# Shaping a nanobody interface against a phage nucleotide kinase

The target is a nucleotide kinase, or possibly one domain of it, from the tailed bacteriophages (Caudoviricetes). The binding site is a helical surface that mixes hydrophobic and charged side chains.

Target sequence: MDTKQFLEGQAKIEDERLQNLKESIIDTSIKLMNTPNIDFKNQSVYLNKLGEDIFILEHEYGKETEITIPDHYSGAVDVISFIEKNSEYSDFNACLIFNIIKYTTRLGRKDEEVKEISKIKNYYLRLKNHIVVGNSLG

Starting nanobody (VHH) sequence: QVKLEESGGGLVQAGGSLRLSCAASGSVDDLFPMGWFRQAPGKEREFVADIFMLSGYAYYADSVKGRFTIYRDNYKNTVYLQMNSLKPEDTAVYYCNAFAILLDENYWGQGTQVTVSS

Predicted starting complex, target first:
Amino acid sequence: MDTKQFLEGQAKIEDERLQNLKESIIDTSIKLMNTPNIDFKNQSVYLNKLGEDIFILEHEYGKETEITIPDHYSGAVDVISFIEKNSEYSDFNACLIFNIIKYTTRLGRKDEEVKEISKIKNYYLRLKNHIVVGNSLG
Amino acid sequence: QVKLEESGGGLVQAGGSLRLSCAASGSVDDLFPMGWFRQAPGKEREFVADIFMLSGYAYYADSVKGRFTIYRDNYKNTVYLQMNSLKPEDTAVYYCNAFAILLDENYWGQGTQVTVSS
């Protein structure tokens, strides 16, 4: 099953631009998940593509909302930080990619779309920093 | 590392047109988006337009919509700003900007002067 078929099995979305962005984000996320950790060039290509798509998504469909500071930035232990401390590098990356796909799939289905875009962006930024820092340390 | 080189500024009569160019060189593999800001004397730098280099989606400040067009040449890593129906209020130094998504860093050109006489 490809990404287009998967999304067609979800709720119908009339906005062709949003549908195309969702397909691109999910497809690129899967390519990144399947990219070997030592293949830094292709990881960078897919991180750039994914980042561009998410920034476009936020620009086009992100409404101004209150900025919510997640508890994990305040020093409190949260589920994602707990998983990070208790997982291998590639397993943690897969966890972040799963959440990007999950919240991207849900877009256009419910009234809480702006919160979902913020979550997609936050998971992407954490994934990007985790990969970029990992590559810098070598 | 990354150099942004602007060109195409100058003096033009109101109602005229100019085309700005910005060529990126150096370590350019992750410069998205690229675009333009401007700064008039005594004012803060303001957004004009940008383009996402992979998709080609372009975005404009309200003050320039319908008059300015941004477009790209990915082989040359160059962005162009076509400015039509220029007004005296468009007078400013125009700065090329590029954002490196992976590094979370902005790069700026040195600016090119655009002067629109009434």

Residues are numbered sequentially along each chain, without an antibody numbering scheme. Initially, the binder's CDR1 touches target Asn48, CDR2 lies along the helix carrying target Glu52, Phe55 and His59, and CDR3 reaches target Leu47, Tyr124 and Lys128. All structures and outcomes here are computational predictions, and none comes from an experiment. Each design mutates the binder and is compared with the reference, the best design so far, beginning with the starting nanobody.

## 1. Positions 52, 101 and 106

The first design changes Phe52 to Tyr, Ile101 to Leu and Asn106 to His. Phe52 rests against target Glu52, Phe55 and Ile56. Ile101 meets target Gly51, Phe55 and Tyr124, with a backbone hydrogen bond to Lys128, while Asn106 has no persistent contact.

Predicted binding is improved, and this design becomes the reference. Tyr52 and Leu101 keep the earlier contacts, Leu101 adds packing against target Lys128, and His106 stays out of the interface. The added packing may help, but no mutation is isolated.

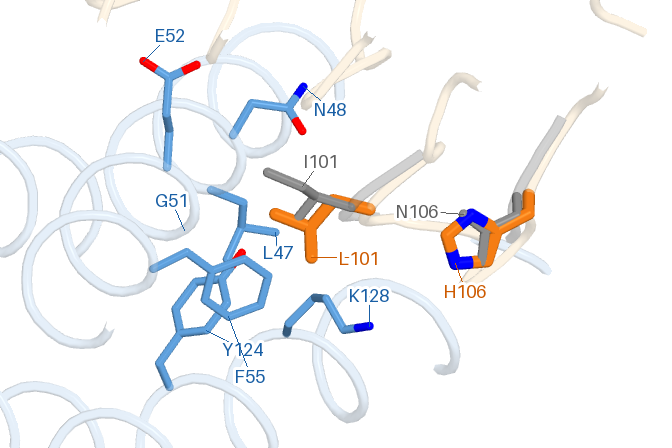
Ile101 to Leu and Asn106 to His, with old side chains in gray, new ones in orange and target residues, including Phe55, Tyr124 and Lys128, in blue. Only one of the repeated predictions is pictured each time, with dashes for its possible hydrogen bonds; the text follows the consensus of the predictions, so the two can differ.

## 2. Positions 54, 55 and 57

The mutations are Leu54 to Lys, Ser55 to Tyr and Tyr57 to Ala. Leu54 and Ser55 both hydrogen-bond to target Glu52, Leu54 also touches target Lys49, and Tyr57 lies against target Arg17 and Ile56.

The predicted effect is strongly negative. The binder can no longer be placed reliably, so its new contacts are unknown. Repulsion from target Lys49, crowding near Glu52 and lost aromatic packing are all plausible causes.

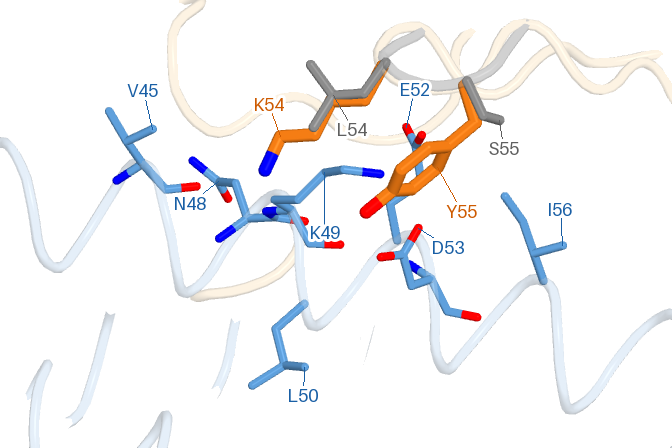
Leu54 to Lys and Ser55 to Tyr, overlaid on the earlier pose beside target Lys49, Glu52 and Ile56.

## 3. Positions 53, 55 and 58

This design combines Met53 to Ala, Ser55 to Thr and Ala58 to Thr. Met53 and Ser55 form backbone hydrogen bonds with target Glu52, which also bonds to the serine hydroxyl. Ala58 makes no lasting contact.

The variant is expected to be a much weaker binder, and its position on the target is uncertain. Threonine's extra methyl group may disturb the loop around Glu52, although the other mutations could contribute.

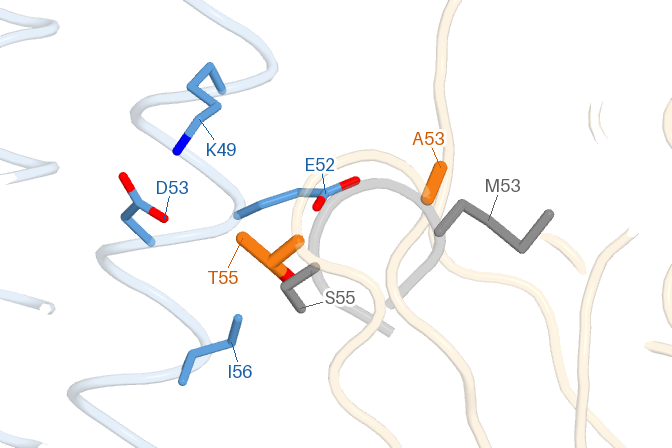
Ser55 to Thr and Met53 to Ala near target Lys49, Glu52, Asp53 and Ile56.

## 4. Positions 33 and 58

Pro33 to Lys is paired with Ala58 to Thr. Neither original residue consistently touches the target.

The pair is computed to be highly favorable and enters the reference. Neither new residue makes a persistent contact, but binder Phe32 trades target Asn48 for Phe55, and binder Leu101 loses its packing against Gly51 and Lys128. Removing proline may free CDR1 to bring the two phenylalanines together, though the contacts alone do not explain so large a gain.

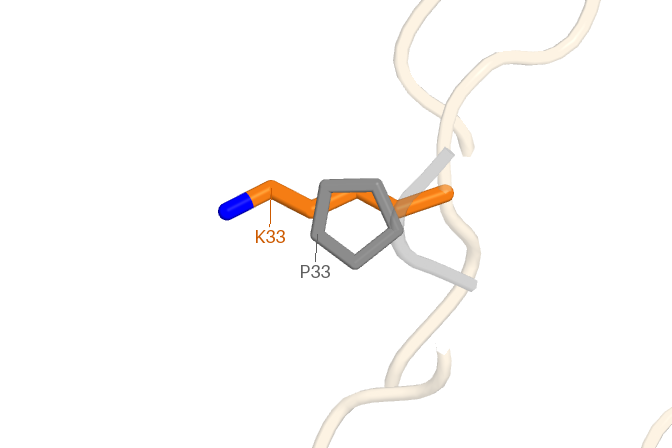
Pro33 to Lys, with no target residue near enough to be drawn.

## 5. Positions 32, 101 and 104

Here the mutations are Phe32 to Lys, Leu101 to Glu and Asp104 to Lys. Phe32 covers target Gly51, Glu52 and Phe55. Leu101 touches target Phe55 and Tyr124 and bonds to Lys128, with which Asp104 forms a salt bridge.

Predicted binding is greatly reduced, and no dependable complex emerges. The design probably suffers from placing charges against aromatic surface and turning the attraction to Lys128 into repulsion.

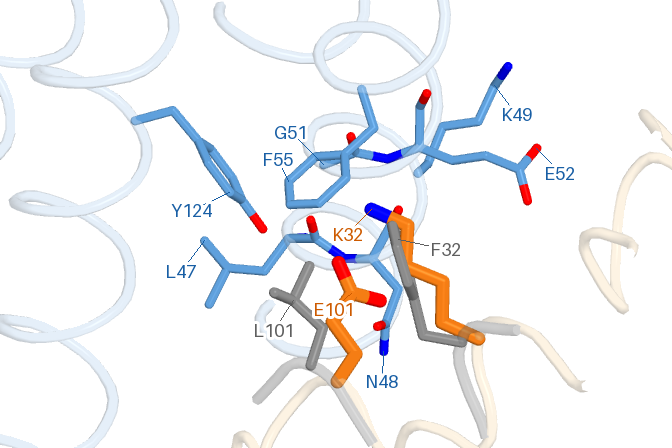
Phe32 to Lys and Leu101 to Glu, overlaid on the earlier pose beside target Gly51, Phe55 and Tyr124.

## 6. Positions 32, 54 and 59

This design changes Phe32 to Ser, Leu54 to His and Tyr59 to Ser. Phe32 sits on the target's Phe55 patch, Leu54 contacts target Lys49 and Glu52, and Tyr59 lies against target His59 and hydrogen-bonds to Glu60.

The combination is computed to be unfavorable. His54 gains a hydrogen bond to target Glu52, but Ser32 reaches only Glu52, Ser59 merely grazes target His59, and binder Tyr52 leaves Phe55. Losing two aromatic rings seems to outweigh the added bond.

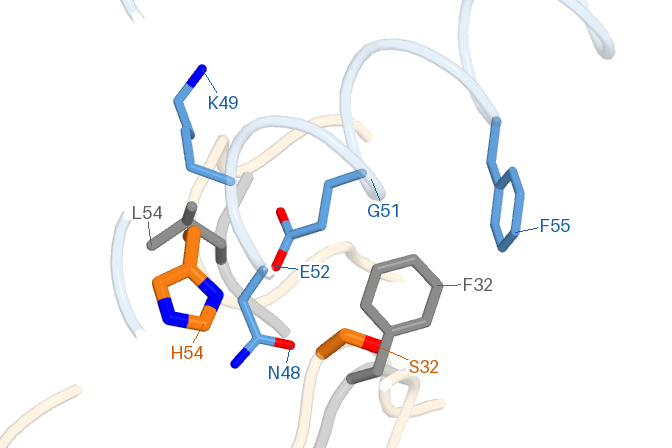
Leu54 to His and Phe32 to Ser with target Asn48, Glu52 and Phe55.

## 7. Positions 31 and 53

Leu31 to Ile accompanies Met53 to Ser. Leu31 has no regular target partner, and Met53 now only brushes target Glu52.

The result is expected to be a stronger binder and becomes the reference. The contacts are essentially the same and do not explain the gain, which may reflect the conformational preferences of either loop.

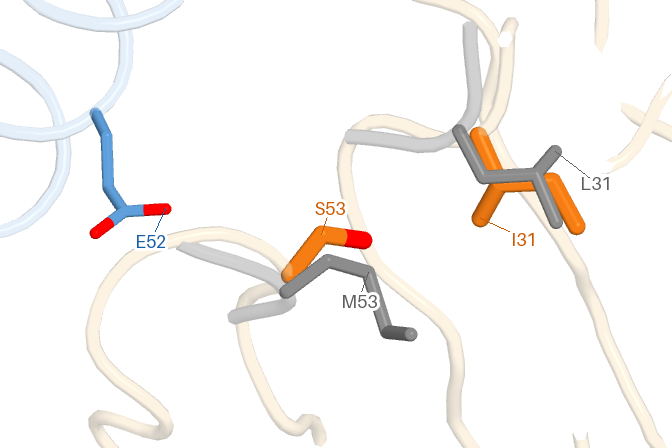
Met53 to Ser and Leu31 to Ile with target Glu52.

## 8. Positions 59, 101 and 102

The mutations are Tyr59 to His, Leu101 to Ile and Leu102 to Pro. Tyr59 touches target His59, Leu101 meets target Tyr124 and Lys128, and Leu102 nestles among target Ser44, Leu47, Asn48 and Lys128.

Predicted binding is sharply reduced, leaving the binding geometry unresolved. Proline is a likely cause, since it constrains the backbone and lacks leucine's reach, but it is not tested alone.

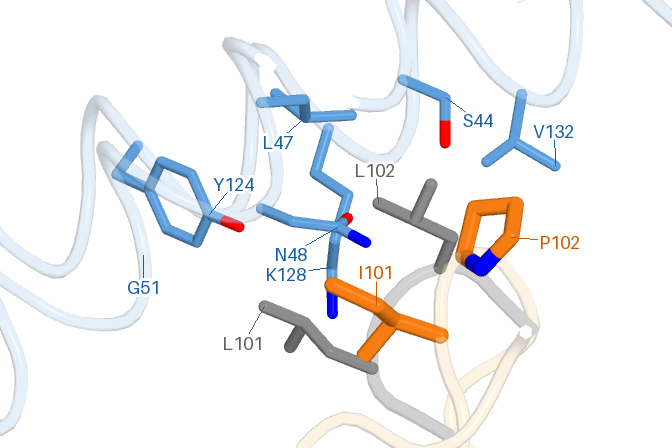
Leu102 to Pro and Leu101 to Ile with target Leu47, Tyr124 and Lys128.

## 9. Positions 32, 33 and 101

This design introduces Phe32 to Leu, Lys33 to Pro and Leu101 to Val. Phe32 covers target Gly51, Glu52 and Phe55, Lys33 lightly touches Phe55, and Leu101 rests against target Tyr124 and Lys128.

These mutations are computed to be highly unfavorable, and the model settles on no clear arrangement. Two smaller side chains may underfill the interface, while the restored proline may restrict CDR1 again.

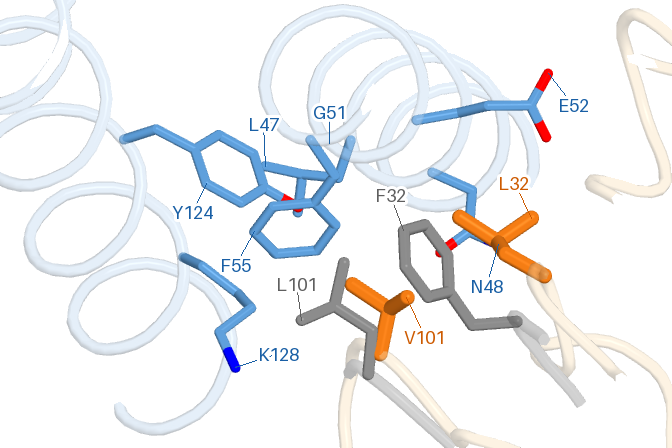
Leu101 to Val and Phe32 to Leu with target Gly51, Phe55 and Tyr124.

## 10. Positions 32, 53 and 102

Phe32 to Tyr is combined with Ser53 to Phe and Leu102 to Lys. Phe32 lies over target Gly51 and Phe55, Ser53 skims target Glu52, and Leu102 sits between target Leu47 and Lys128.

The predicted effect is large and negative, with no trustworthy placement of the binder. Lys102 may be repelled by target Lys128, and the added hydroxyl at 32 or ring at 53 may fit poorly.

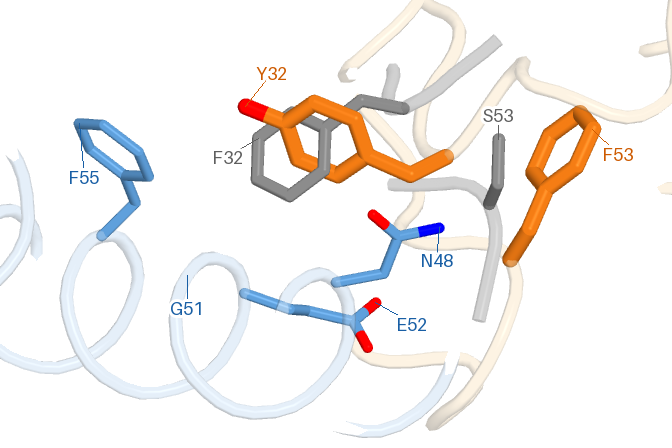
Phe32 to Tyr and Ser53 to Phe with target Gly51, Glu52 and Phe55.

## 11. Positions 32, 33 and 57

The design changes Phe32 to Arg, Lys33 to Arg and Tyr57 to Ile. Phe32 and, marginally, Lys33 touch target Phe55. Tyr57 now spans target Ile56, His59 and Glu60, hydrogen-bonding to the last.

A far weaker binder is expected, and its contacts cannot be assigned. Arginine probably suits the Phe55 patch poorly, and isoleucine cannot supply tyrosine's side-chain hydrogen bond.

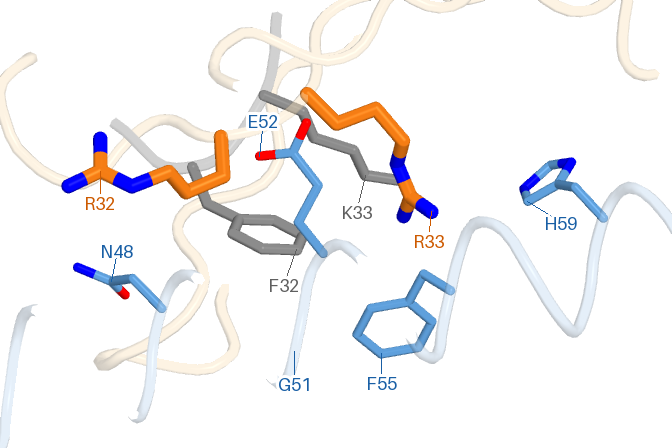
Phe32 to Arg and Lys33 to Arg with target Glu52, Phe55 and His59.

## 12. Positions 52, 53 and 102

The mutations are Tyr52 to Leu, Ser53 to Pro and Leu102 to Ile. Tyr52 contacts target Glu52 and Phe55 and now hydrogen-bonds to His59. Ser53 grazes Glu52, and Leu102 touches target Ser44, Leu47, Asn48 and Lys128.

Predicted binding is reduced. Leu52 does not reach target His59, and Ile102 loses target Lys128. Binder Phe32 also leaves Phe55, although binder Lys33 and Tyr57 gain contact there. The losses at His59 and Lys128 plausibly contribute, as may proline's rigidity.

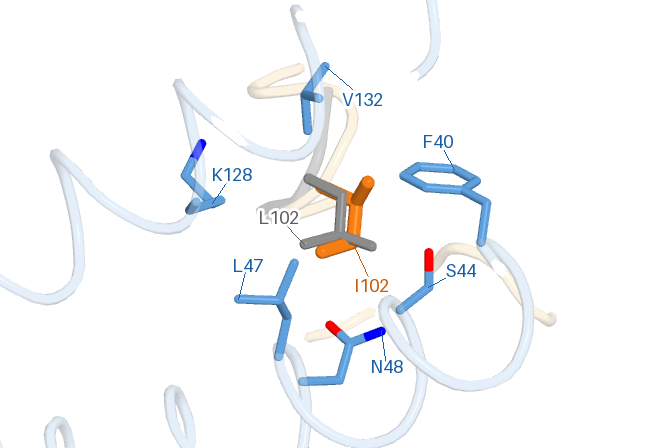
Leu102 to Ile with target Ser44, Leu47, Asn48 and Lys128.

## 13. Positions 52 and 101

Tyr52 to Phe and Leu101 to Ile restore two starting residues. Tyr52 hydrogen-bonds to target His59, while Leu101 lies against target Tyr124 and Lys128.

Predicted binding is essentially unchanged, so the reference is retained. Phe52 loses the hydrogen bond but still touches target His59 and adds Ile56. Ile101 exchanges packing against target Lys128 for Phe55 and keeps its backbone bond. These trades appear to balance, suggesting that the ring at 52 matters more than its hydroxyl.

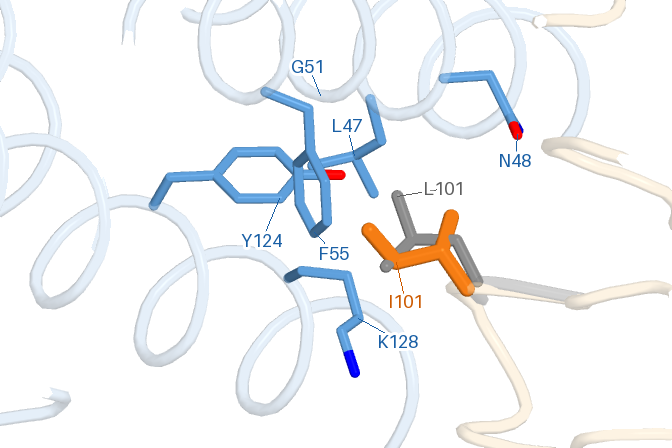
Leu101 to Ile with target Phe55, Tyr124 and Lys128.

## 14. Positions 32, 57 and 59

This design carries Phe32 to His, Tyr57 to Gln and Tyr59 to Trp. Phe32 occupies the target's Phe55 patch, both tyrosines touch target His59, and Tyr57 also engages Ile56 and Glu60.

The set is computed to be strongly unfavorable. Gln57 bonds to target Arg17 and Trp59 spreads across target Ile56, His59 and Glu60, but His32 retains only Glu52. Binder Tyr52 loses His59, and the hydrogen bond to Glu60 disappears. The new contacts apparently cannot replace those surrendered.

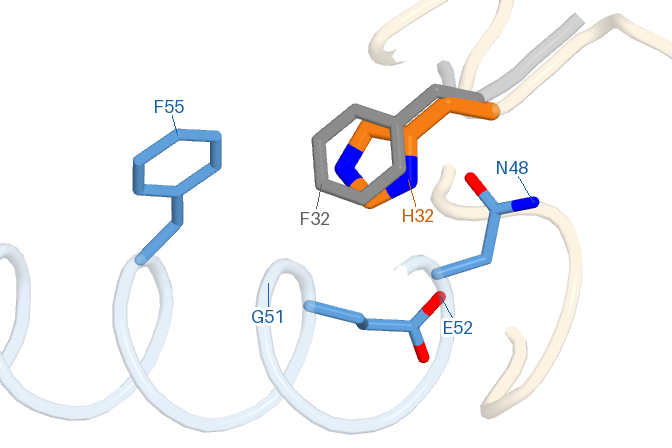
Phe32 to His with target Asn48, Gly51, Glu52 and Phe55.

## 15. Positions 32 and 53

Phe32 to Leu is paired with Ser53 to Arg. Phe32 contacts target Gly51, Glu52 and Phe55, whereas Ser53 only skims Glu52.

The predicted effect is negative. Leu32 keeps Glu52 and Phe55 but misses Gly51, and Arg53 forms no salt bridge with Glu52. Although binder Phe99 gains contact with Phe55, a flat ring may cover the exposed glycine better than leucine can.

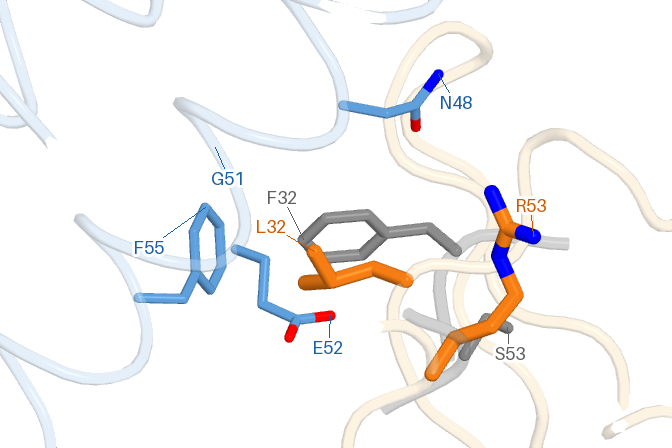
Phe32 to Leu and Ser53 to Arg with target Gly51, Glu52 and Phe55.

## 16. Positions 32 and 55

Here Phe32 to Ser accompanies Ser55 to Tyr. Phe32 covers the target's Phe55 patch, and Ser55 holds target Glu52 through backbone and side-chain hydrogen bonds.

This design is expected to be a much weaker binder. Tyr55 keeps the backbone bond and adds bonds to target Lys49 and Asp53, but loses the side-chain bond to Glu52. Ser32 hardly reaches the target. The new, probably solvent-exposed bonds seem poor compensation for these losses.

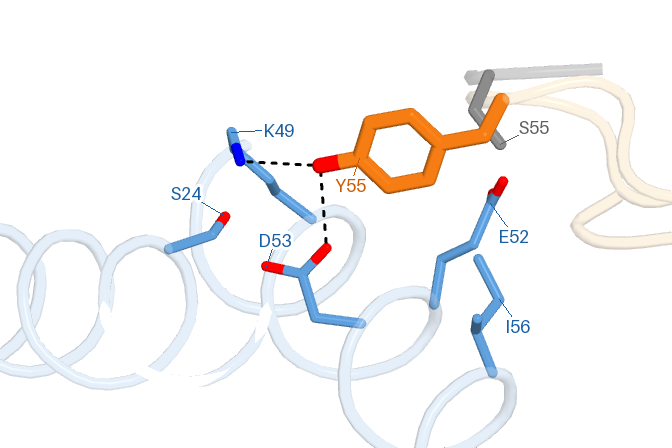
Ser55 to Tyr with target Lys49, Glu52 and Asp53.

## 17. Positions 101 and 102

The mutations are Leu101 to Ile and Leu102 to His. Both leucines touch target Lys128. Leu101 also meets target Tyr124, and Leu102 meets target Ser44, Leu47 and Asn48.

The pair is computed to be unfavorable. His102 hydrogen-bonds to Asn48 and reaches target Val132 but loses Leu47. Ile101 makes the same contacts as in design 13, where it is tolerated, so the loss of hydrophobic packing at 102 is the likelier cause.

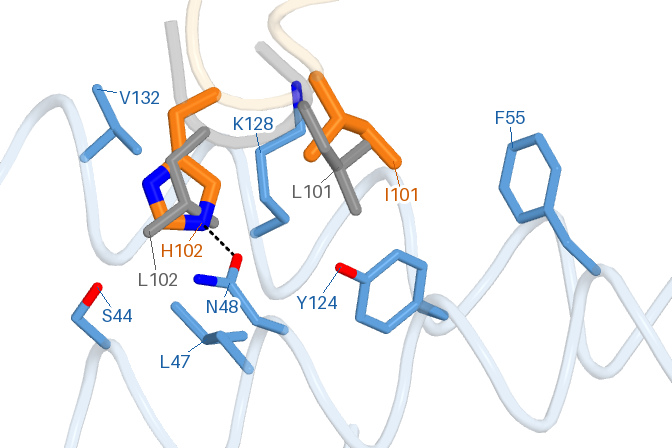
Leu102 to His and Leu101 to Ile with target Leu47, Asn48, Lys128 and Val132.

## What the target asks of a binder

Design 7 is the best overall and is predicted to bind far more strongly than the starting nanobody. It carries Leu31 to Ile, Pro33 to Lys, Phe52 to Tyr, Met53 to Ser, Ala58 to Thr, Ile101 to Leu and Asn106 to His, and its interface is modelled with confidence.

Final sequence: QVKLEESGGGLVQAGGSLRLSCAASGSVDDIFKMGWFRQAPGKEREFVADIYSLSGYTYYADSVKGRFTIYRDNYKNTVYLQMNSLKPEDTAVYYCNAFALLLDEHYWGQGTQVTVSS

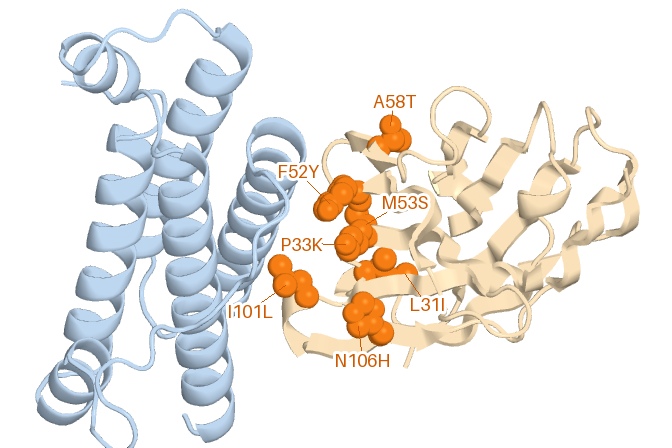
The final complex, with the target in pale blue, the binder in pale orange and side chains that differ from the start as orange spheres.

Because the mutations come in groups, preferences at single positions remain inferences. In CDR1, the predictions favor phenylalanine at 32, covering target Gly51 and Phe55, and every design that replaces it fares worse. They also favor Lys33 together with Thr58 in CDR2, although neither makes substantial contact.

Elsewhere in CDR2, the predictions favor tyrosine or phenylalanine at 52, Leu54 and a small Ser55 bonding to target Glu52, and tyrosines at 57 and 59 beside target His59 and Glu60. In CDR3, they favor leucine or isoleucine at 101 against target Tyr124, with a backbone bond to Lys128, and leucine at 102 bridging target Leu47 and Lys128. They disfavor charges at binder positions 32, 101 and 102, proline at 33, 53 or 102, extra bulk at 55, and new hydrogen bonds gained at the cost of hydrophobic packing.